# Fitting a Minibinder to a STAS Domain

The surface covered here is a lysine-rich patch built mostly from two helices. One contributes Lys63, Asn64, Met67, Tyr70 and Lys71; the other contributes Ile95, Glu96, Lys98, Met99 and Lys102. The loop at Gly73 and Tyr74 lies at one edge, and Asn93 leads into the second helix. Greasy side chains sit among the positive charges, with one acid, Glu96, in reach.

The target is a STAS domain-containing protein from Eubacteriales. STAS domains are best known from bacterial regulatory proteins.

Target sequence: MIYTQVLGGNSKVYIKVKGYLNNNEIKTFVNDYRDKIKGIKTSKYNLIIDVDPFDADNFSDIKNVCMMFYKTGYKKIYLIDPNNYIMSNIKLNPIEKKMFLKAVKIVNSDLDIK

The binder is a 92-residue helical minibinder that meets the patch with its helices 2 and 3.

Starting design: MSSSEEKELFEEFKALKEKFKEQGGDEEERKKIFFKIFFPLFSNSFIEGNEEIEKLIEELIDYFFDNSENKFEKVLKALDKLEKILEKKVKQ

Here is the predicted structure of the unmutated complex.
């Protein structure tokens, strides 16, 4: 399961990832995400990606989702991944890894987000 | 990647570079354009195995996330260098 919530009162876009992700579920998520962010000024919003244990048919699709997040132009991107599922399952070349580490702040919980 | 796809990506790169240059005071729009320039370059077809291109892309990342006052000028200079290399590659 992967889904989007826009929390306009807190200037946050919240993404939850958990369980099993097939290709259709990722496609549905991308369409829903794009619809939900159309009416907001994304540069004033933080993106919060909250990752529980999950598996996917194709982890390369997760990289494409990351590129979509970069191109949206958020103020800050936070990744809550205390079990390190993203870095353990996504194979990044050195350039991709450098972009990720520069653009995304990895935190252990919501309390670490300033 | 076909020679036609490379030419299209190069033309898109040039157009986005000009838009980035024109956004002098709008950091939000510069960020969006910068990532649009990078997305095609993250494909392995242009950068994999080309050390000169890979090094320039790493410099672009470093300059763009630098807090220095002249980061915009450094990014533009690196984009100009990358344009010349990509132009040569597309014309071969």
């Amino acid at each position: 399961m992967i889904y989007t919530q826009v929390l306009g009162g807190n200037s946050k876009v919240y993404i939850k990832v958990k369980g099993y992700l097939n290709n259709n579920e990722i496609k549905t998520f991308v369409n829903d995400y794009r619809d939900k962010i159309k009416g907001i000024k994304t540069s004033k919003y933080n993106l919060i990606i909250d990752v529980d244990p999950f598996d996917a048919d194709n982890f390369s699709d997760i990289k494409n989702v990351c590129m979509m997040f970069y191109k949206t132009g958020y103020k800050k991107i936070y990744l809550i991944d205390p079990n390190n599922y993203i870095m353990s399952n996504i194979k990044l070349n050195p350039i991709e890894k450098k972009m990720f580490l520069k653009a995304v702040k990895i935190v252990n919980s919501d309390l670490d987000i300033k | 990647m076909s020679s036609s796809e490379e030419k299209e990506l190069f033309e898109e790169f040039k157009a986005l570079k000009e838009k980035f240059k024109e956004q002098g005071g709008d950091e939000e729009e510069r960020k969006k354009i910068f990532f649009k320039i990078f997305f095609p370059l993250f494909s392995n077809s242009f950068i994999e195995g080309n050390e000169e291109i890979e090094k320039l892309i790493e410099e672009l990342i470093d300059y763009f996330f630098d807090n220095s006052e002249n980061k915009f000028e450094k990014v533009l200079k690196a984009l100009d260098k990358l344009e010349k290399i990509l132009e040569k590659k597309v014309k071969q």

Nothing here has been tested at the bench: the structures and the effects on binding are all a model's predictions. Each mutant below is compared with the template, meaning the best design so far.

## E28D, K32L, F39E and E69P

Together, these four swaps are expected to help, and the mutant becomes the new template. Three sit on helix 2 and one in a loop. Phe39 rested against the target's Met67; Glu39 keeps that contact and adds a salt bridge to Lys71. Asp28 pairs with Lys41 and hydrogen-bonds to Ser43, which Glu28 only touched. Leu32 lies on Lys71, where Lys32 had lain on Gly73. Residue 69 has no steady target contact before or after. New acids facing lysines probably contribute, though the four swaps aren't separated.

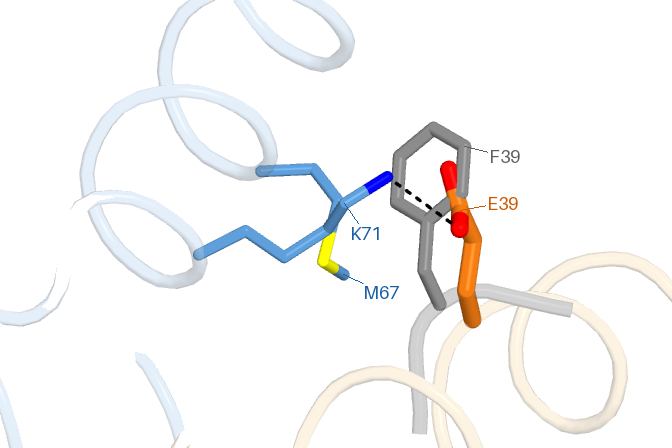
F39E beside target residues Met67 and Lys71, with the old side chain in gray, the new one in orange and the target in blue. The close-ups each come from a single predicted structure, whose polar contacts are dashed; the text follows the consensus of the predictions, so the two can differ.

## E39L and E54R

This pair is expected to hurt, so the template stays. On helix 2, Leu39 still lies against Met67 and Lys71 but can't form the salt bridge that Glu39 makes with Lys71. On helix 3, Arg54 touches Ile95 much as Glu54 did. Elsewhere, Phe42 loses its contact with Glu96, while Asp62 gains one with Lys98. The missing charge pair at Lys71 is a likely cost, but either swap could be responsible.

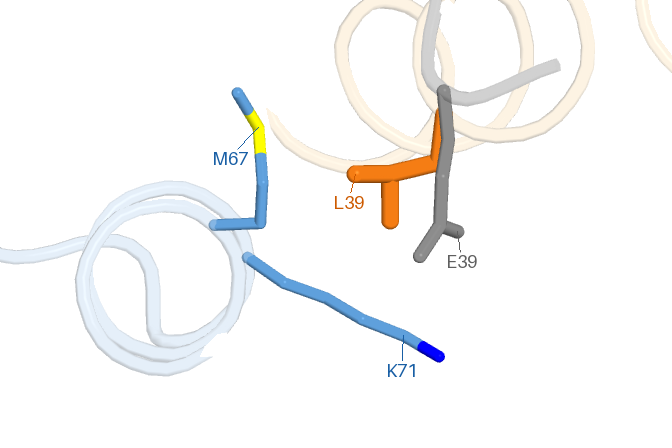
E39L beside target residues Met67 and Lys71.

## E39I and F42Y

Here too the modelled interface deteriorates, and the template is kept. Both positions are on helix 2. Ile39 covers Met67 and Lys71 without the salt bridge to Lys71. Tyr42 remains near Met67, Ile95 and Glu96 but loses the contact Phe42 had with Met99. As with leucine, an uncharged side chain at 39 probably wastes the nearby lysine, though the change at 42 may share the blame.

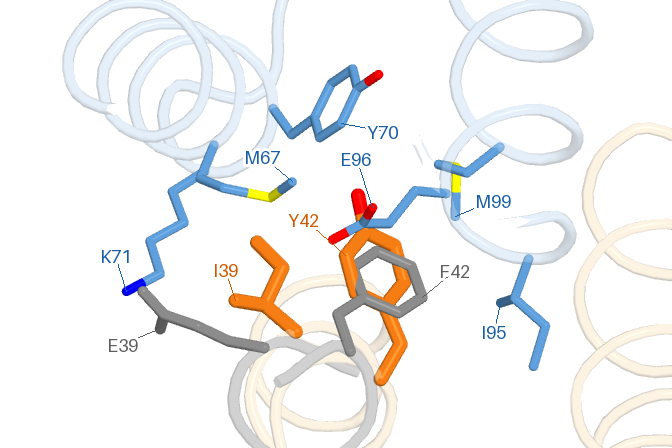
E39I and F42Y near target residues Met67, Lys71, Ile95, Glu96 and Met99.

## F65I

On its own, this helix 3 swap is predicted to do great harm, and the template doesn't change. Phe65 lies across Met99, Lys102 and Ala103. With isoleucine there, the model can no longer place the binder with confidence, so there are no new contacts to read. The likely reason is lost surface: isoleucine is smaller than phenylalanine and has no aromatic ring.

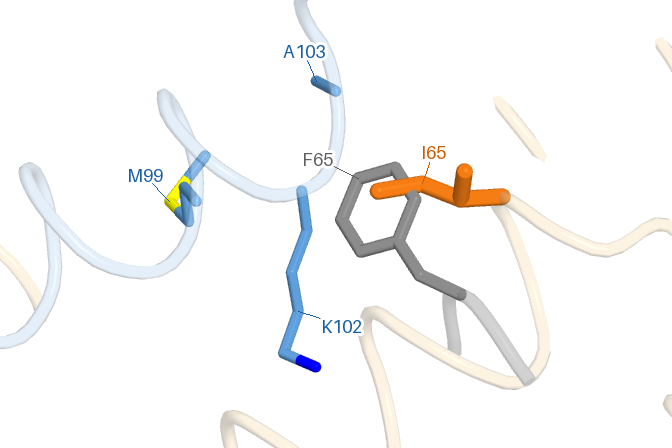
F65I near target residues Met99, Lys102 and Ala103.

## K36E and E58L

The modelled interface improves with this pair, and both swaps carry forward in a new template. On helix 3, Glu58 lay against Lys98 without a recorded salt bridge; Leu58 keeps that neighbor and also reaches Ile95. Asp62 gains contact with Lys98 as well. On helix 2, Lys36 had no steady contact, and Glu36 only grazes Lys71. A greasy side chain plausibly suits Ile95 better than a charged one, but the two swaps were made together.

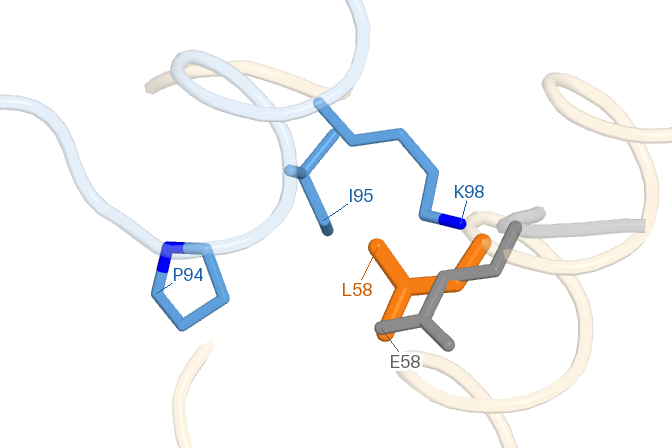
E58L near target residues Pro94, Ile95 and Lys98.

## L32W, E54V, I61Q and F65Y

This mutant is expected to fare far worse, leaving the template in place. In the template, Leu32 on helix 2 touches Lys71, while on helix 3 Glu54 touches Pro94 and Ile95, Ile61 covers Lys98, Met99 and Lys102, and Phe65 covers Met99, Lys102 and Ala103. None of the replacements has a trustworthy position. Polar glutamine is probably a poor match for Met99, but four simultaneous swaps can't be untangled.

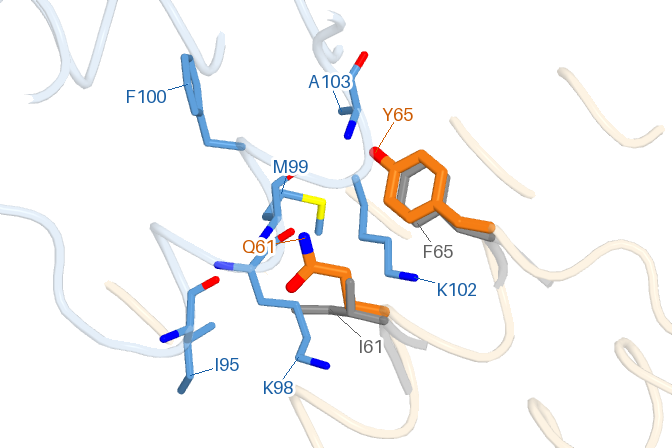
I61Q and F65Y, laid onto the earlier design's pose, near target residues Lys98, Met99, Lys102 and Ala103.

## I61D and F65W

Binding is again predicted to suffer badly, and the template holds. These helix 3 residues are neighbors on the target, sharing Met99 and Lys102. Asp61 might have been expected to attract Lys98 and Lys102, yet the model finds no reliable placement. A plausible reading is that nearby positive charge doesn't make up for the greasy surface isoleucine offers Met99. The bulkier tryptophan may matter too.

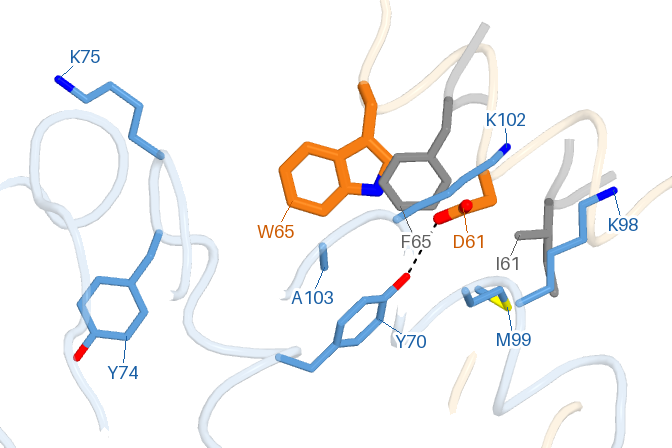
I61D and F65W near target residues Lys98, Met99, Lys102 and Ala103.

## L32M, F42V, E54R and I61E

A large loss is predicted for this combination, and the template stands. Phe42 on helix 2 touches Met67, Ile95, Glu96 and Met99, and its backbone hydrogen-bonds to Asn93. Valine is much smaller and would cover less of that group. On helix 3, Glu61 puts an acid where Ile61 met Lys98, Met99 and Lys102. Leu32 had touched Lys71, and Glu54 had touched Pro94 and Ile95. With the pose itself in doubt, no single swap can be blamed.

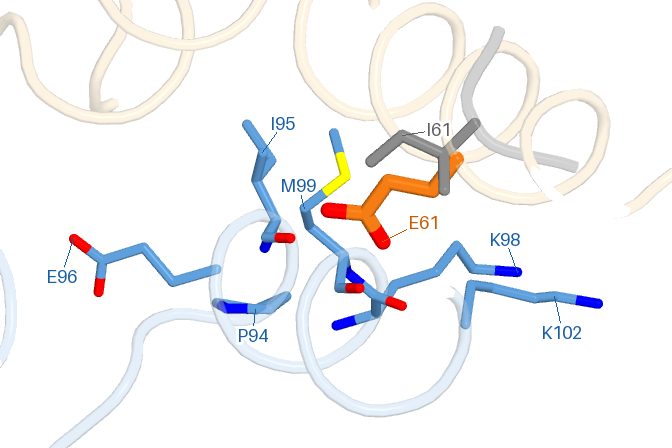
I61E, laid onto the earlier design's pose, near target residues Lys98, Met99 and Lys102.

## E36G and E39D

These two helix 2 swaps are expected to hurt, so neither is kept. Asp39 preserves the salt bridge to Lys71 but no longer reaches Met67. Gly36 grazes Lys71, as Glu36 did. Phe42 also loses its backbone hydrogen bond to Asn93 and its contact with Glu96. Aspartate's shorter side chain may explain the lost Met67 contact; glycine, which tends to loosen helices, could also contribute.

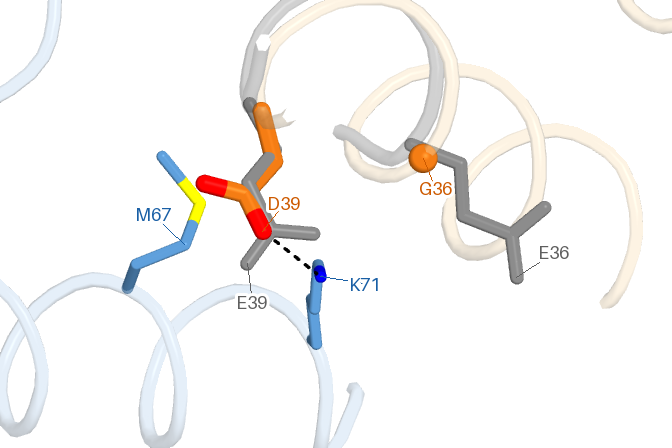
E36G and E39D near target residues Met67 and Lys71.

## K31F

This single swap on helix 2 is predicted to weaken the interface, and the template remains. The side chain of Lys31 hydrogen-bonds to the backbone of Tyr74. Phe31 rests on Gly73 instead, and Phe42 loses both its backbone hydrogen bond to Asn93 and its contact with Glu96. The simplest inference is that phenylalanine's side chain can't replace lysine's hydrogen bond.

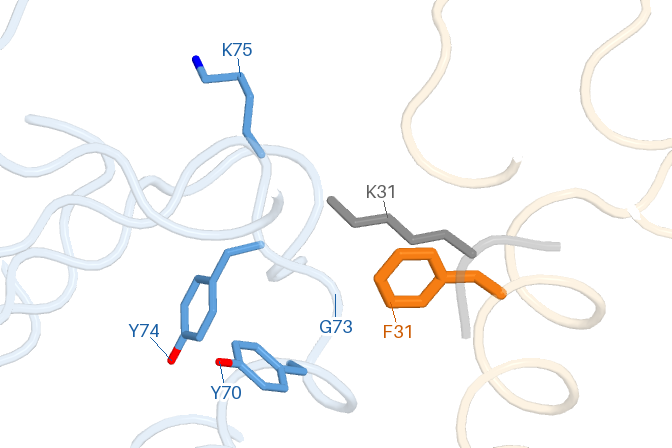
K31F near target residues Gly73 and Tyr74.

## D28Y, F34M, F42M and L58K

The model expects this set to be strongly damaging, and the template is retained. Three swaps fall on helix 2: Asp28 grazes Ser43, Phe34 touches Met99, and Phe42 spans Met67, Ile95, Glu96 and Met99. On helix 3, Leu58 touches Ile95 and Lys98. No confident arrangement emerges for the mutant. Lys58 would bring a positive charge up to Lys98, a likely source of repulsion, though its share of the loss is unknown.

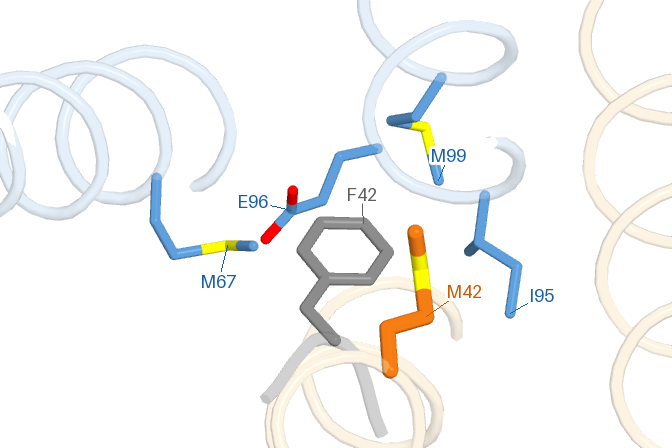
F42M, laid onto the earlier design's pose, near target residues Met67, Ile95, Glu96 and Met99.

## F42R

Alone, this helix 2 swap is expected to help, and it gives a new template. Phe42 lay against Met67, Ile95, Glu96 and Met99. Arg42 keeps Met67 and Glu96, forms a salt bridge with Glu96 and hydrogen-bonds to Asn64. The backbone hydrogen bond to Asn93 survives. Arg42 gives up Ile95 and Met99, but neighboring Phe38 gains contacts with Met67 and Ile95. The new charge pair with Glu96 probably outweighs the greasy contact given up, something no uncharged replacement here could offer.

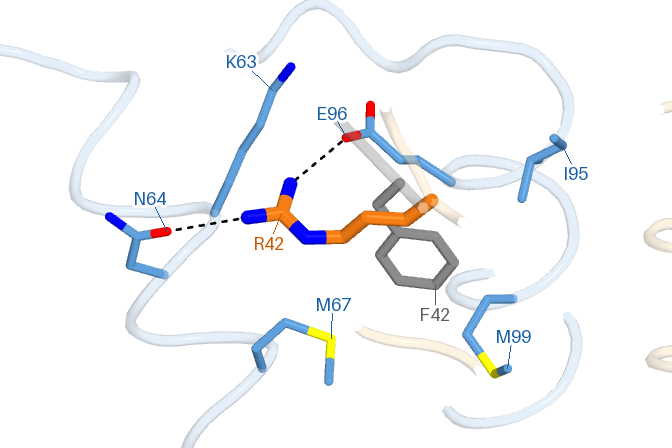
F42R near target residues Asn64, Met67, Ile95, Glu96 and Met99.

## E36G, E39K, I57M and L58K

This combination is predicted to be far worse, and the template is unchanged. On helix 2, Glu39 has its salt bridge to Lys71 and Glu36 grazes the same residue. On helix 3, Ile57 touches Ile95, and Leu58 touches Ile95 and Lys98. The mutant has no dependable pose. Lysines at 39 and 58 would face Lys71 and Lys98, so repulsion between like charges is a reasonable suspect, but not an isolated one.

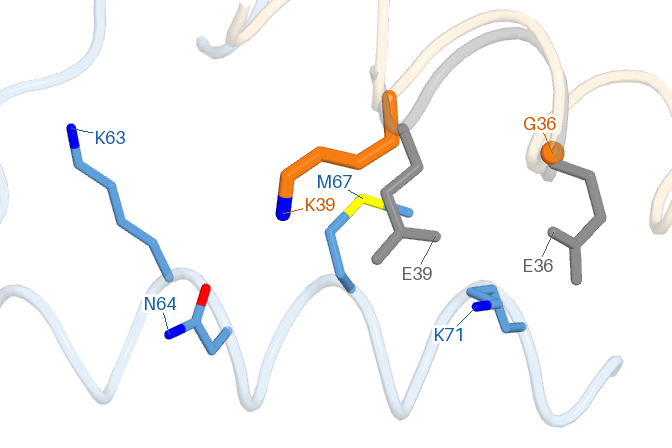
E36G and E39K, laid onto the earlier design's pose, near target residues Met67 and Lys71.

## E54Q and I57L

The modelled interface deteriorates, and the template stays as it was. Both residues sit on helix 3 against Ile95. Gln54 barely meets it, where Glu54 made a firmer contact; Leu57 still touches it, as Ile57 did. The weaker contact at 54 is the only visible clue, and the contacts don't settle which swap matters.

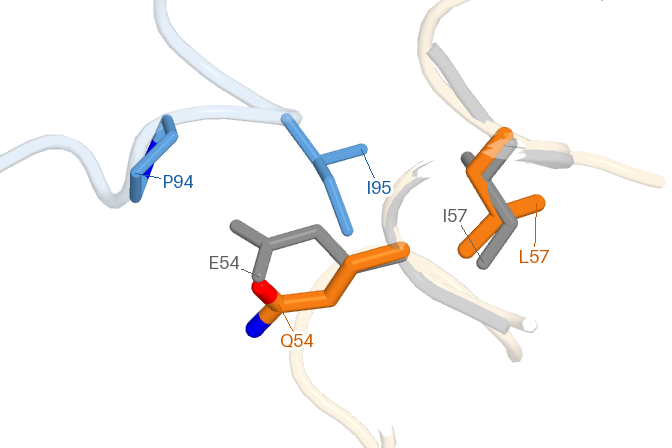
E54Q and I57L near target residues Pro94 and Ile95.

## L9A and K88E

This pair is expected to hurt severely, and the template is kept. Leu9 on helix 1 and Lys88 on helix 4 have no steady target contact, so interface contacts can't explain the result. One possibility is that alanine, being smaller than leucine, weakens the binder's own packing.

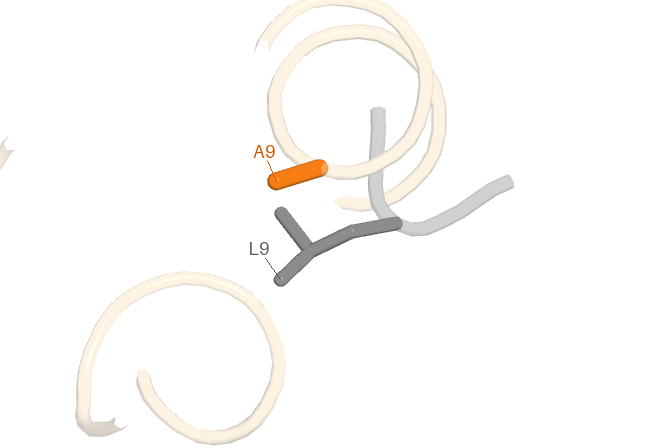
L9A on the binder, with no target residue close enough to be drawn.

## F38Y and L58E

Predicted binding falls sharply here, and the template doesn't move. Phe38 on helix 2 touches Met67, Ile95 and Met99; Leu58 on helix 3 touches Ile95 and Lys98. The model has no confident pose for the mutant. Both swaps add polarity beside greasy target residues, which probably suits them poorly, but their separate effects are unknown.

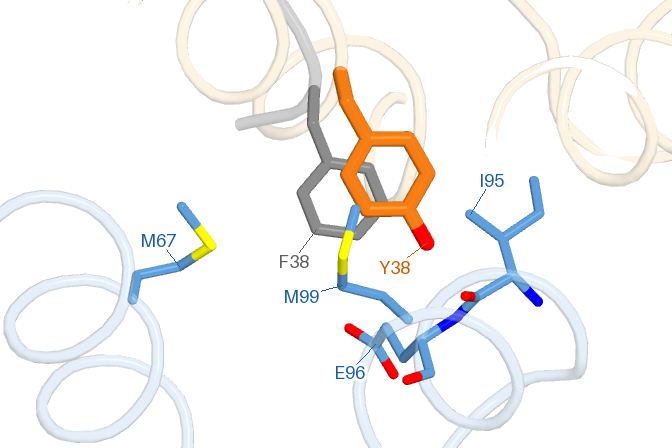
F38Y, laid onto the earlier design's pose, near target residues Met67, Ile95 and Met99.

## F34K and F35H

Another large loss is predicted, and the template survives. These adjacent helix 2 residues both meet Met99, and Phe35 also meets Tyr70. The mutant's placement can't be trusted. Replacing two greasy rings with more polar side chains probably costs contact with Met99, though the swaps aren't tested apart.

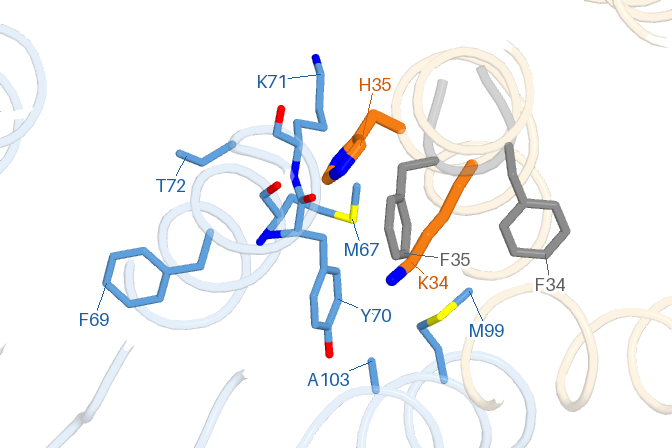
F34K and F35H, laid onto the earlier design's pose, near target residues Tyr70 and Met99.

## L32M, R42N, E54D and D62E

This mutant is expected to be much worse, and the template remains. On helix 2, Arg42 holds Glu96 and Asn64, while Leu32 only grazes Lys71, Thr72 and Gly73. On helix 3, Glu54 touches Ile95, and Asp62 forms salt bridges with Lys98 and Lys102. No reliable pose replaces these contacts. Asn42 has no charge to offer Glu96, a probable loss, but the other three swaps may matter as much.

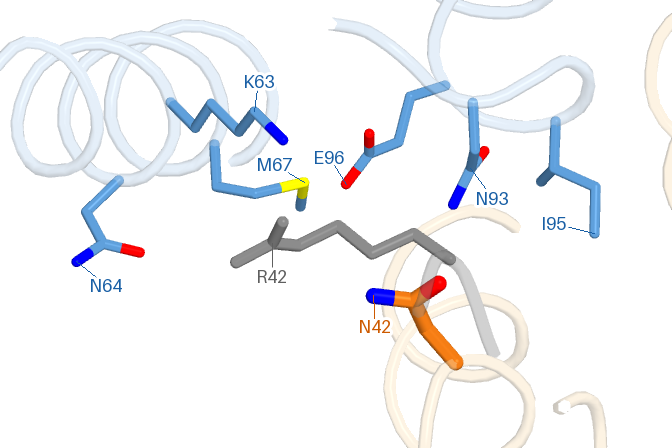
R42N, laid onto the earlier design's pose, near target residues Asn64, Met67, Asn93 and Glu96.

## K7I

This helix 1 swap is predicted to make essentially no difference, so the template is kept. Neither Lys7 nor Ile7 has a steady target contact, which fits the flat result.

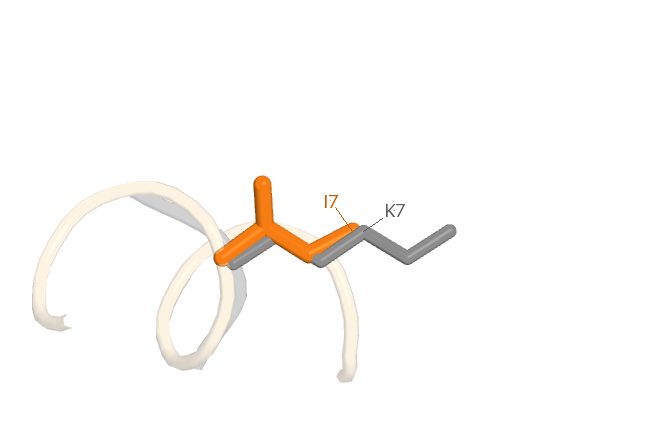
K7I on the binder, with no target residue close enough to be drawn.

## The design that comes out ahead

The best design overall is the F42R mutant, which also carries E28D, K32L, K36E, F39E, E58L and E69P. It is predicted to be far better than the starting design, with a confidently modelled interface.

Final design: MSSSEEKELFEEFKALKEKFKEQGGDEDERKLIFFEIFEPLRSNSFIEGNEEIEKLILELIDYFFDNSPNKFEKVLKALDKLEKILEKKVKQ

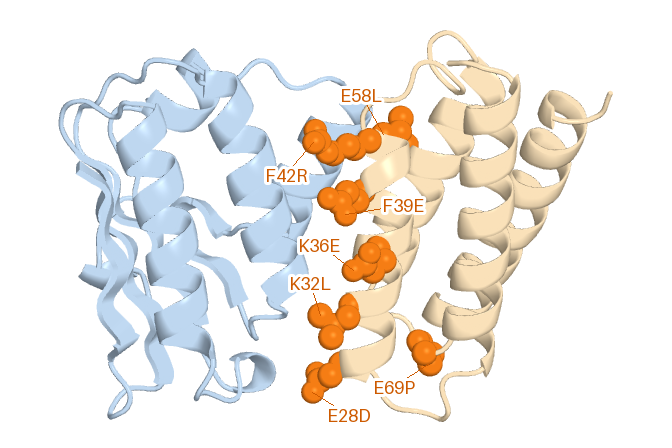
The whole final complex, with the target in pale blue, the binder in pale orange and the side chains that differ from the start as orange spheres.

## What this target wants from a binder

The predictions favor a greasy core with charges placed around it to match the target's own. Phe34, Phe35 and Phe38 on helix 2, with Ile57, Leu58, Ile61 and Phe65 on helix 3, cover Met67, Tyr70, Ile95 and Met99. The clearest evidence is at 65, where isoleucine alone is strongly disfavored. Polar or charged replacements at 34, 35, 38, 58 and 61 appear only in losing combinations, so caution there is sensible but not proven swap by swap.

Around that core, charge and reach both seem to count. Position 42 favors arginine, which pairs with Glu96; this gain comes from a single swap. Position 39 appears to want glutamate, long enough to touch Met67 while pairing with Lys71. Leucine, isoleucine, aspartate and lysine all sit in losing mutants, each with other swaps. Lys31 is worth keeping for its hydrogen bond to the backbone of Tyr74, since phenylalanine alone is expected to hurt. Asp62 pairs with Lys98 and Lys102, and its one tested replacement came in a crowded combination. Glu54 touches Ile95, and no mutant that changes it improves, though it never changes alone.

The predictions advise against placing lysines opposite Lys71 or Lys98, and against trading greasy contact with Met99 for an acid just because lysines are near. They also counsel care away from the interface: L9A with K88E is costly without touching the target, while K7I is neutral.